# Fitting a minibinder to a DinB-like protein

How can a small helical protein complement a surface where aliphatic and aromatic side chains mingle with histidines, charged residues and exposed backbone? That is the problem posed by this site, formed mainly from helices and loops, on a DinB-like domain-containing protein from Bacillaceae. Covering nonpolar surface is generally favorable, but polar groups that lose their water need new partners.

All structures and outcomes here are computed predictions, and none was measured in an experiment.

Target sequence: MDYMDYNEQVRQQLIKSVSSLSDEQLNTWVTEGNWTIAQVLEHLYLIETSIATMIAHTLTYGVSEPVEKKPIHLTIDRSKKVEAPDFARPSDRFFSRHELEEKLHQSRQRLREVAQQANEADLETKSFSHPIFGPLNLKQWVEFVGYHEQRHLLQIEEIKAHLS

Starting binder, 78 residues: SEEGLSPEEKYQLMMRRIYERLMKELFEKMVEDSKRMTREVIEAAKTSPELAAEAAERLKQSIIGYLLQAKFASFLVQ

In silico complex, binder last:
């Protein structure tokens, strides 16, 4: 599945980016009101798991109704930031790096499974809505995971610059 | 009122309006589909309990789908 190549490249960079950090560094708050690296990683796990769940549900119960492709690559741009509502915040729990990498491995495995099991027609003709872009087809939802992860890799690099 | 807001505050307000519109649209579609699918359950029940159960399962899964979209949208504004 070549449309997942970007997702896999970003995941390799993400794991490499955090590989030298201690568990304490991952859970260190460097700027008041912002997330720790661990919270960003948990957020990535939650989003990927949710997208995989929505894809699986939509494959079974969605209607075939093609939608226009959207400019999902714009998700990478961090020049505008939106404060999350309280109900969308990651937990304040301490996570080890190993624990978060295991979660990310599991969520990626689930994403791969739903994408591999789907027929190509369903990936291109079934959809559900993104809050900003409107309806995305299921193939674009898989690709969106990569762009969203890249956005947060940039956030992780910003946090790392403030660690001592 | 938007007067006197910083550019950052105006951007946050715009994004909240977009999110609220999406939530309203999802809720309205959920209600619309649920009304239609409830009628399908009632019609299926005139034929057999098995067909009613199948129609009820489709209604349940439709509602779950909308609730998953609503939960998911809350994570995307970050």
């Amino acid at each position: 599945m070549d449309y997942m190549d970007y997702n896999e490249q970003v995941r390799q960079q993400l794991i490499k980016s955090v590989s030298s950090l201690s568990d304490e560094q991952l859970n260190t708050w460097v700027t008041e009101g912002n997330w720790t690296i661990a919270q960003v990683l948990e957020h990535l796990y939650l989003i990927e798991t949710s997208i995989a769940t929505m894809i699986a549900h939509t494959l079974t119960y969605g209607v075939s109704e093609p939608v226009e492709k959207k400019p999902i690559h714009l998700t990478i741009d961090r020049s505008k930031k939106v404060e999350a509502p309280d109900f969308a915040r990651p937990s304040d729990r301490f996570f080890s790096r190993h624990e978060l990498e295991e979660k990310l491995h599991q969520s990626r495995q689930r994403l791969r499974e739903v994408a591999q099991q789907a027929n190509e027609a369903d990936l291109e003709t079934k959809s559900f809505s993104h809050p900003i872009f409107g309806p995305l087809n299921l193939k674009q939802w898989v690709e969106f995971v990569g762009y969203h992860e890249q956005r947060h890799l940039l956030q992780i690099e910003e946090i790392k610059a403030h660690l001592s | 009122s938007e007067e006197g807001l910083s550019p950052e505050e105006k951007y946050q307000l715009m994004m909240r309006r977009i999110y609220e519109r999406l939530m309203k649209e999802l809720f309205e579609k959920m209600v619309e589909d649920s009304k239609r699918m409830t009628r399908e359950v009632i019609e299926a029940a005139k034929t057999s309990p098995e067909l009613a159960a199948e129609a009820a399962e489709r209604l349940k899964q439709s509602i779950i789908g909308y609730l998953l979209q609503a939960k998911f949208a809350s994570f995307l504004v970050q």

Each design is made from and compared with the current lead, the best binder up to that point.

## 1. Q12W

What happens when tryptophan replaces Gln12 in the binder's first helix?

Prediction: The design underperforms in silico and is set aside. Gln12 hydrogen-bonds to the backbone of target Lys81 and Glu83 and rests against Val82. With tryptophan, the binder cannot be placed reliably. The bulky ring may be unable to reproduce the amide's fit along this loop.

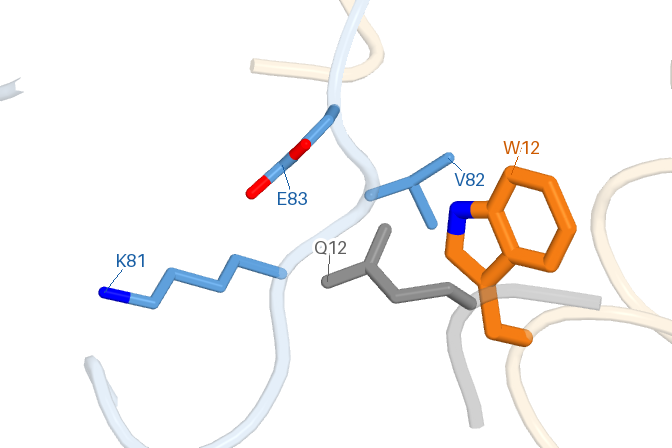
Q12W is shown with the old side chain gray, the new one orange, and target Lys81, Val82 and Glu83 blue. Each close-up shows one of several predicted models, with close polar atoms joined by dashes; the discussion ignores those that don't recur across predictions.

## 2. Q69K

How does lysine fare in place of Gln69 in the binder's second helix?

Prediction: It underperforms in silico, so glutamine stays. Gln69 lies against target Met54 and Phe128, whereas the mutant's position is uncertain. A positive charge may be costly beside these nonpolar side chains.

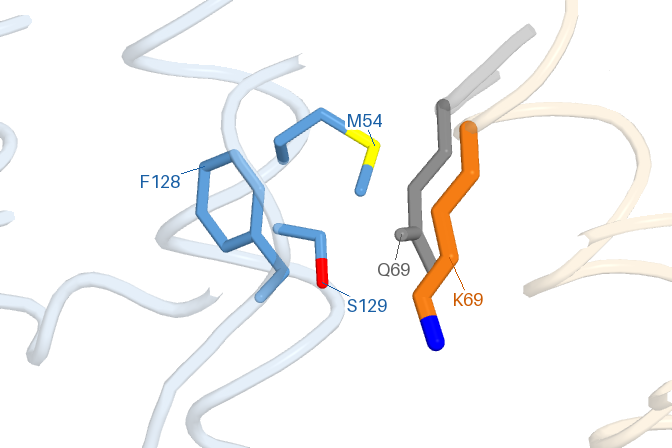
Q69K is shown with target Met54, Phe128 and Ser129.

## 3. V77R

What does arginine do in place of binder Val77, at the end of the second helix?

Prediction: The design roughly ties the current lead and is not adopted. Valine only grazes target Val82 and Pro85. Arginine settles against Pro85, and binder Leu76 gains contact with target Ile47. The flexible side chain may be tolerated because its charge can remain in water.

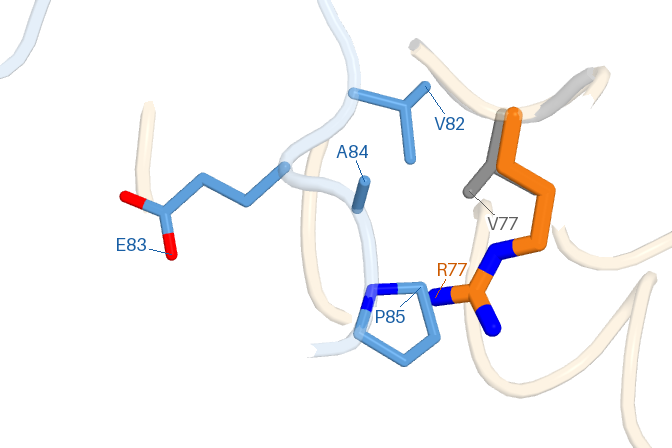
V77R appears beside target Val82, Glu83, Ala84 and Pro85.

## 4. V77F

How does phenylalanine compare at the same binder position?

Prediction: Computed performance is about the same, and valine remains. The ring makes fuller contact with target Val82 than valine does, but that brings no evident advantage to this design.

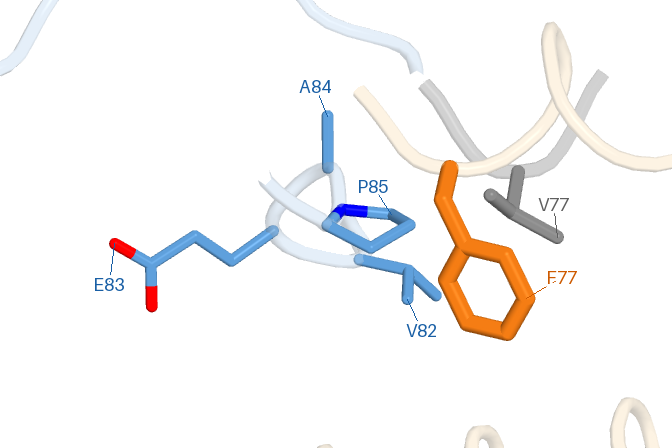
V77F appears beside the target loop from Val82 to Pro85.

## 5. F72R

What follows when Phe72, in the binder's second helix, becomes arginine?

Prediction: In silico, the mutant underperforms and is dropped. Phe72 nestles among target Ile47, Ser50, Ile51, Phe128 and Trp141, a largely hydrophobic pocket. Arginine yields no dependable model of the complex, plausibly because the pocket offers little compensation for burying a charge.

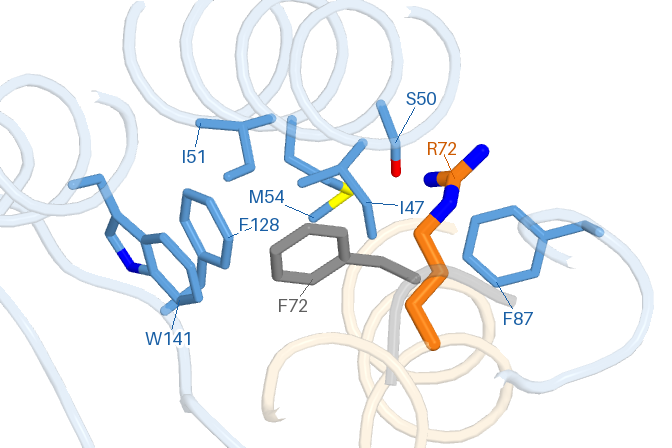
F72R is shown with target residues including Ile47, Ile51, Phe128 and Trp141.

## 6. L68V

What is the effect of shortening Leu68 to valine in the binder's second helix?

Prediction: Valine underperforms in silico, so leucine is retained. Leu68 leans on target Met54, and after the mutation the binder's placement is unclear. Valine may fall short of the methionine, and its branching near the backbone is also less favorable in a helix.

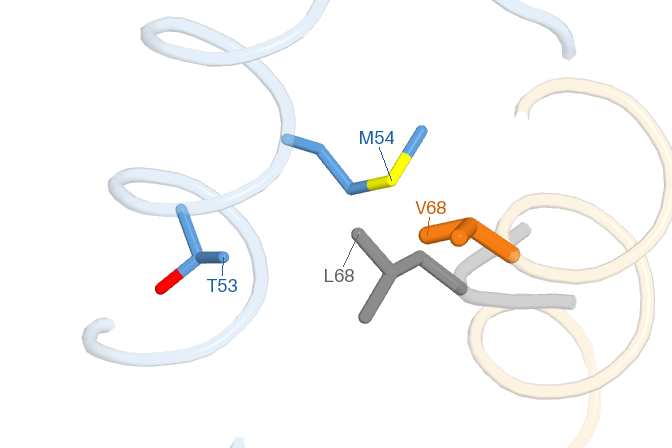
L68V is drawn with target Thr53 and Met54.

## 7. S74T

How does the binder respond when Ser74, in its second helix, becomes threonine?

Prediction: It performs much like the current lead, which stays in place. Both side chains touch target Phe87, so the extra methyl group seems to fit without adding anything useful.

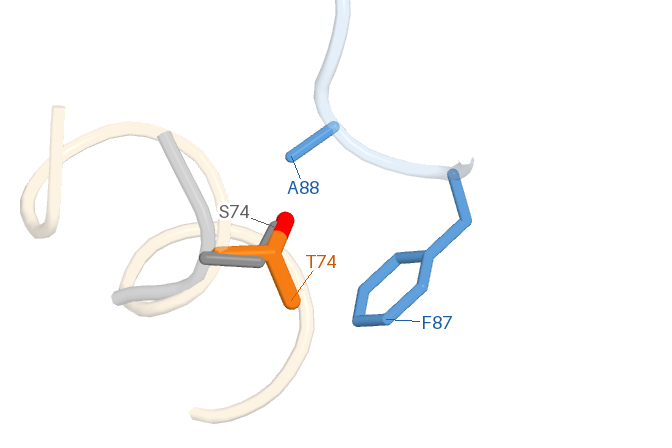
S74T is drawn with target Phe87 and Ala88.

## 8. Q69L

What results from putting leucine in place of binder Gln69?

Prediction: This design underperforms in silico and is not kept. Leucine might seem a natural partner for target Met54 and Phe128, which glutamine contacts, yet no trustworthy arrangement emerges. Since lysine also does worse, charge alone cannot explain both results. Glutamine's shape or neutral polar tip may matter.

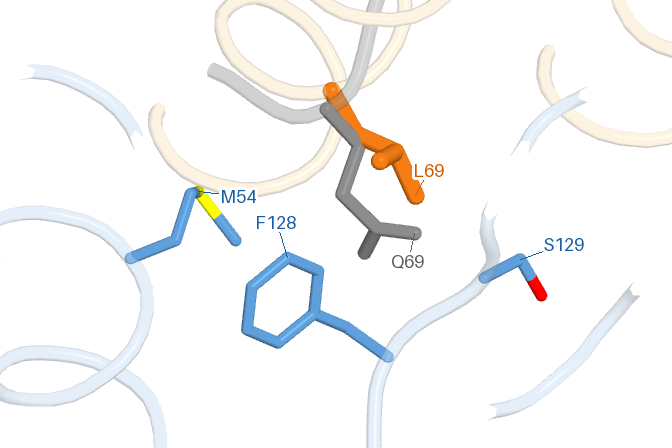
The Q69L variant is laid onto the earlier design's pose, with target Met54, Phe128 and Ser129.

## 9. M15W

How does tryptophan perform in place of Met15 in the binder's first helix?

Prediction: The two are about level in silico, and methionine stays. Either residue contacts target Val82 and Ile132. In the mutant, binder Ser74 also reaches target Pro85, binder Val77 meets target Val82, and the backbone of binder Gln78 hydrogen-bonds to target Arg151. Added contacts evidently need not improve a design.

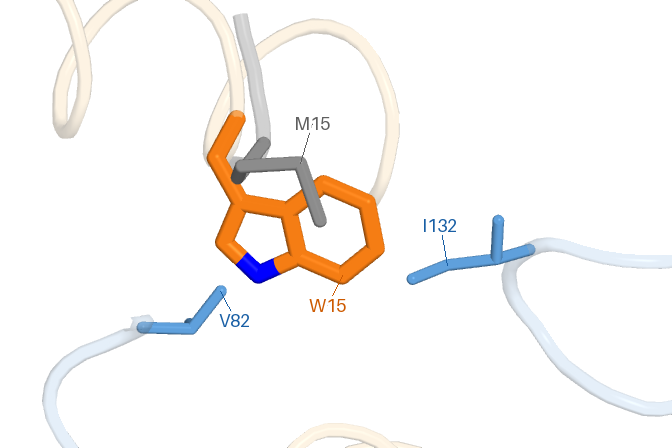
M15W is shown with target Val82 and Ile132.

## 10. Q12I, I64L and V77W

What happens when the binder takes isoleucine at position 12, leucine at 64 and tryptophan at 77?

Prediction: The combination underperforms in silico and is discarded. Isoleucine cannot make Gln12's side-chain hydrogen bonds to the target backbone. In the current lead's second helix, Ile64 only brushes target His57, while Val77 skims target Val82 and Pro85. The mutant's contacts are uncertain, and no single mutation can be blamed.

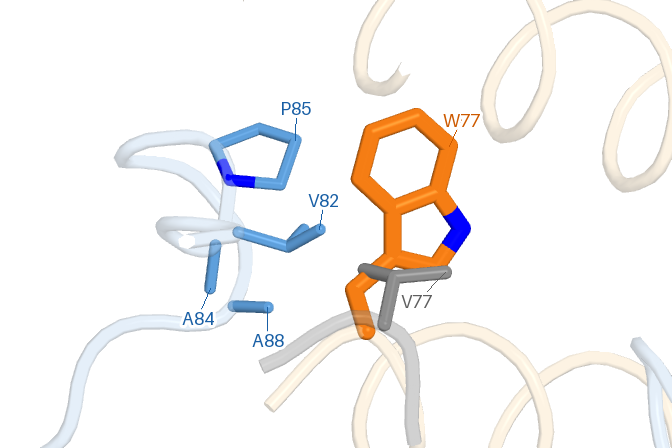
V77W is shown with target Val82, Ala84, Pro85 and Ala88.

## 11. L22F

What comes of exchanging Leu22 for phenylalanine in the binder's first helix?

Prediction: The design outperforms the current lead in silico by a wide margin and replaces it. Leucine contacts target Pro131, while phenylalanine spans both Pro131 and Ser129. A flat aromatic face suits a proline ring and may seat the binder better here.

Elsewhere, binder Val77 gains contact with target Val82 and Ile132, and the backbone of binder Gln78 hydrogen-bonds to target Arg151. Binder Ala73 loses touch with target Pro131.

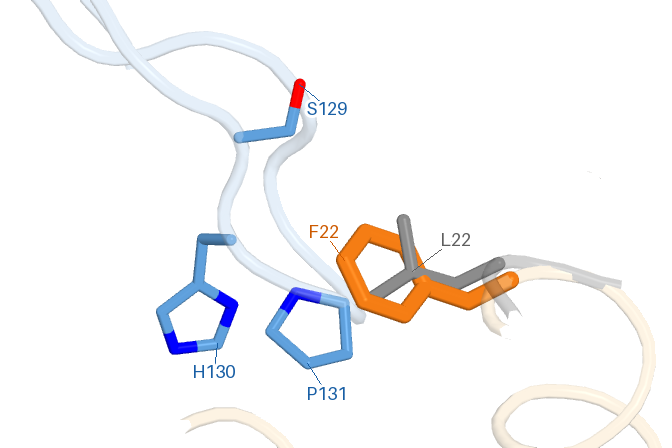
L22F is shown with target Ser129, His130 and Pro131.

## 12. V77F

With Phe22 now in the binder, how does phenylalanine at position 77 fare?

Prediction: This time it outperforms valine in silico and joins the current lead. Val77 touches target Val82, Pro131 and Ile132, of which Phe77 keeps only Pro131. However, binder Phe72 gains target Ile47, and binder Phe75 gains target Leu46 and Ser50. Binder Gln12 loses its hydrogen bond to target Lys81, while binder Met15 and Ser74 part from target Ile132 and Phe87, respectively.

The benefit may come from closer seating against the target helix. The same mutation is neutral in design 4, so its value appears to depend on Phe22.

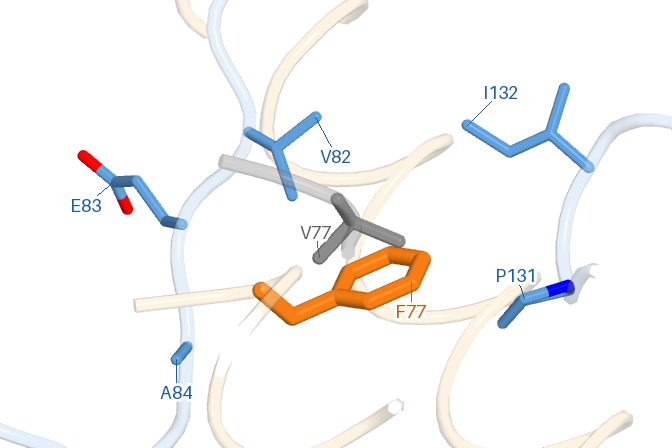
V77F is drawn with target residues including Val82, Pro131 and Ile132.

## 13. Q61L, L68F and Q78K

How does the binder do with leucine at position 61, phenylalanine at 68 and lysine at 78?

Prediction: It underperforms severely in silico, and none of the mutations is kept. In the second helix, binder Gln61 hydrogen-bonds to target His57 through both side chain and backbone, and touches Tyr61. Binder Leu68 fits against target Thr53, Met54 and His57. The binder's terminal Gln78 hydrogen-bonds to target His43 and contacts Trp35 and Ala88.

The mutant has no reliable placement. Lost amide hydrogen bonds and crowding at position 68 are possible causes that cannot be separated here.

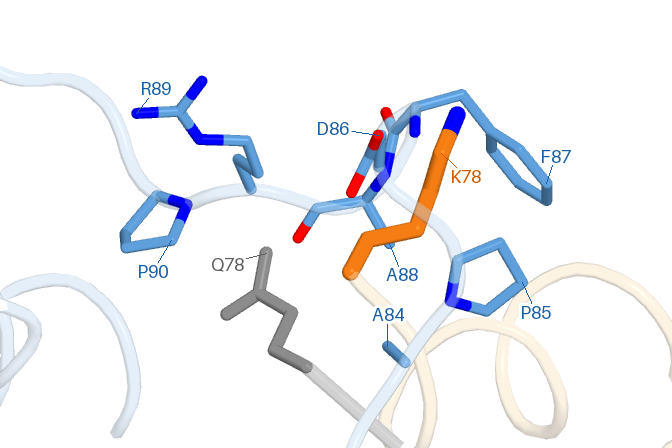
Q78K is shown with the variant laid onto the earlier design's pose, beside target Ala84 through Pro90.

## 14. F72P

What does proline do in place of binder Phe72?

Prediction: Proline underperforms in silico, leaving the current lead unchanged. Phe72 contacts target Ile47, Ser50, Ile51, Met54, Pro131 and Trp141, but proline reaches only Ser50. It probably leaves the pocket underfilled and may distort the helix.

The binder also shifts, separating its Phe75 from target Leu46 and Ser50 and its Phe77 from target Pro131. Binder Gln12 and Arg16 gain hydrogen bonds to the target backbone, and binder Met15 regains target Ile132, without making up the difference.

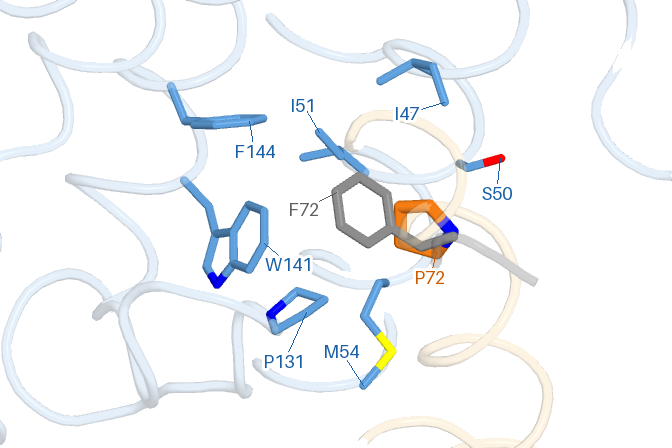
F72P is shown with target residues including Ile47, Ser50, Ile51 and Trp141.

## 15. Y19I, E57Y and F77V

What is the result when binder Tyr19 becomes isoleucine, Glu57 becomes tyrosine and Phe77 returns to valine?

Prediction: Together they underperform in silico and are left behind. In the first helix, position 19 trades target Phe87 for Pro131. In the second, Tyr57 rests against and hydrogen-bonds to target Tyr61, which glutamate scarcely reaches. Binder Val77 touches target Val82 and Ile132 as well as Pro131.

Despite these and other gains, binder Phe72 loses target Ile47, Ile51 and Trp141. Poorer filling of the pocket may outweigh the additions, though the responsible mutation is not isolated.

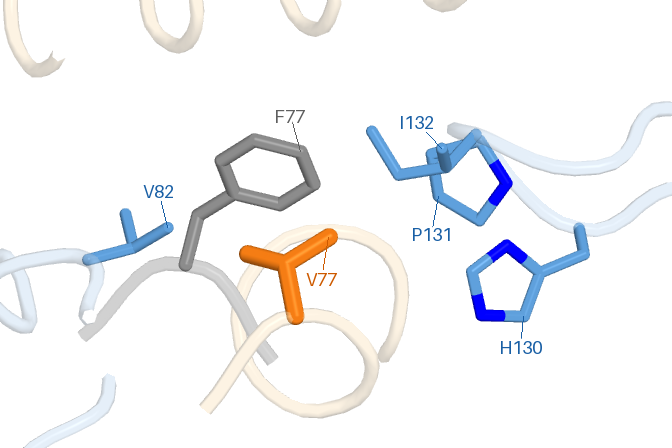
F77V is shown with the old binder laid onto the new pose, near target Val82, His130, Pro131 and Ile132.

## 16. L76V

How does valine compare with Leu76 in the binder's second helix?

Prediction: The mutant underperforms heavily in silico, so leucine stays. Leu76 bridges target Ile47 and Pro131, while valine touches His130 and Pro131. Binder Phe72 gains target His130, but binder Gln78 loses its hydrogen bond to target His43 and its contact with Ala88. Leucine's reach may help hold the end of the binder in position.

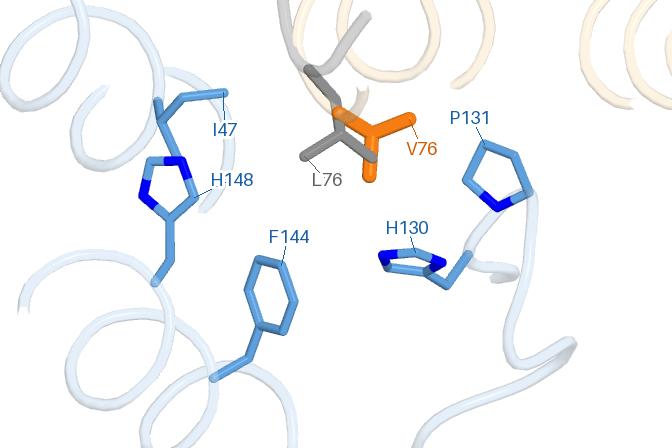
L76V is drawn with target Ile47, His130, Pro131, Phe144 and His148.

## 17. Q12N, F72I and F75L

What happens when binder Gln12 becomes asparagine, Phe72 isoleucine and Phe75 leucine?

Prediction: The design outperforms the current lead in silico, and all three mutations carry forward. Position 12 is marginal both before and after, with glutamine grazing target Glu83 and asparagine grazing Lys81 and Val82. Binder Ile72 keeps target Ser50, Ile51, Met54 and Trp141, gives up Ile47 and Pro131, and adds Phe128.

One helical turn along, binder Leu75 retains target Leu46 and Ile47 but releases Ser50. Binder Leu76 gains target His130 and Phe144. Smaller hydrophobic side chains may let the helix settle more snugly, but the credit belongs to the combination.

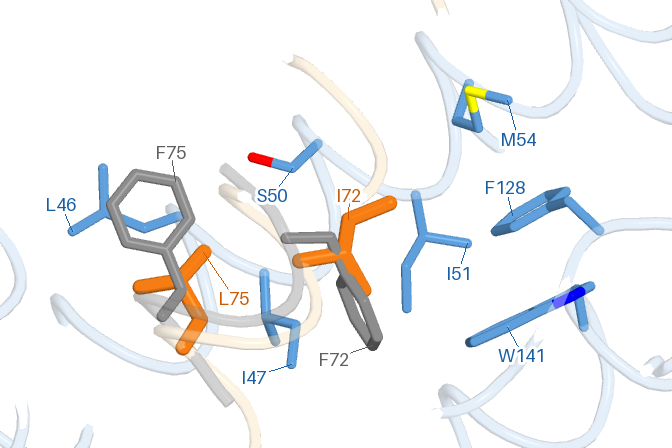
F72I and F75L are shown with target residues including Leu46, Ile47, Ile51, Phe128 and Trp141.

## 18. Q69N

What is the effect of shortening binder Gln69 to asparagine?

Prediction: The result is essentially a tie, and glutamine is retained. Contacts with target Met54 and Phe128 give way to a hydrogen bond with the backbone of target Ser129, possibly an even trade. Alongside the lysine and leucine results on the starting binder, this suggests that a neutral amide suits the position.

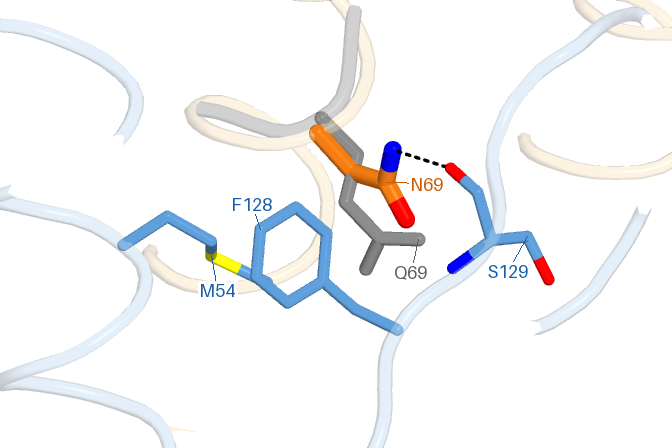
Q69N is shown with target Met54, Phe128 and Ser129.

## The final binder

Design 17 is the best overall and far outperforms the start in silico, with a confidently predicted interface. It carries Q12N, L22F, F72I, F75L and V77F.

Final sequence: SEEGLSPEEKYNLMMRRIYERFMKELFEKMVEDSKRMTREVIEAAKTSPELAAEAAERLKQSIIGYLLQAKIASLLFQ

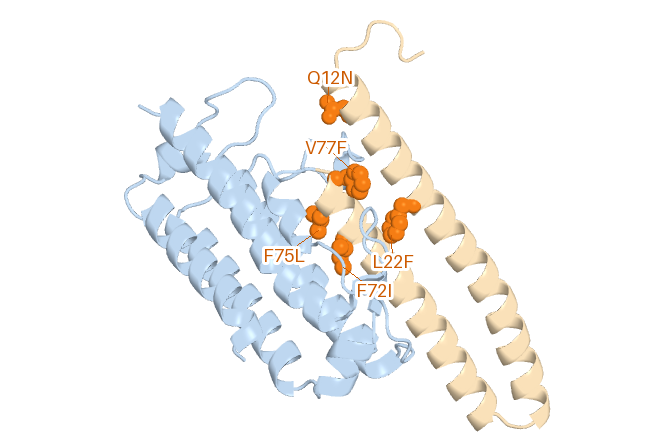
The whole final complex shows the target in pale blue and the binder in pale orange, with side chains that differ from the start as orange spheres.

## What this target wants from a binder

The predictions favor a hydrophobic face on the binder's second helix. Its Ile72 occupies the pocket around target Ile51, Met54, Phe128 and Trp141, flanked by binder leucines at 68, 75 and 76. They also favor phenylalanine at binder position 22, against target Ser129 and Pro131, and, once that is present, phenylalanine at 77.

Around this core, neutral amides appear suitable. Binder position 69 accepts glutamine or asparagine, while binder Gln61 and Gln78 hydrogen-bond to target histidines, although neither is tested alone. On the starting binder, tryptophan at 15 and threonine at 74 are tolerated without gain.

The predictions disfavor arginine or proline at 72, valine at 68 and especially 76, lysine or leucine at 69, and tryptophan at 12. Overall, they favor keeping the hydrophobic pocket well filled over collecting extra contacts at its edges.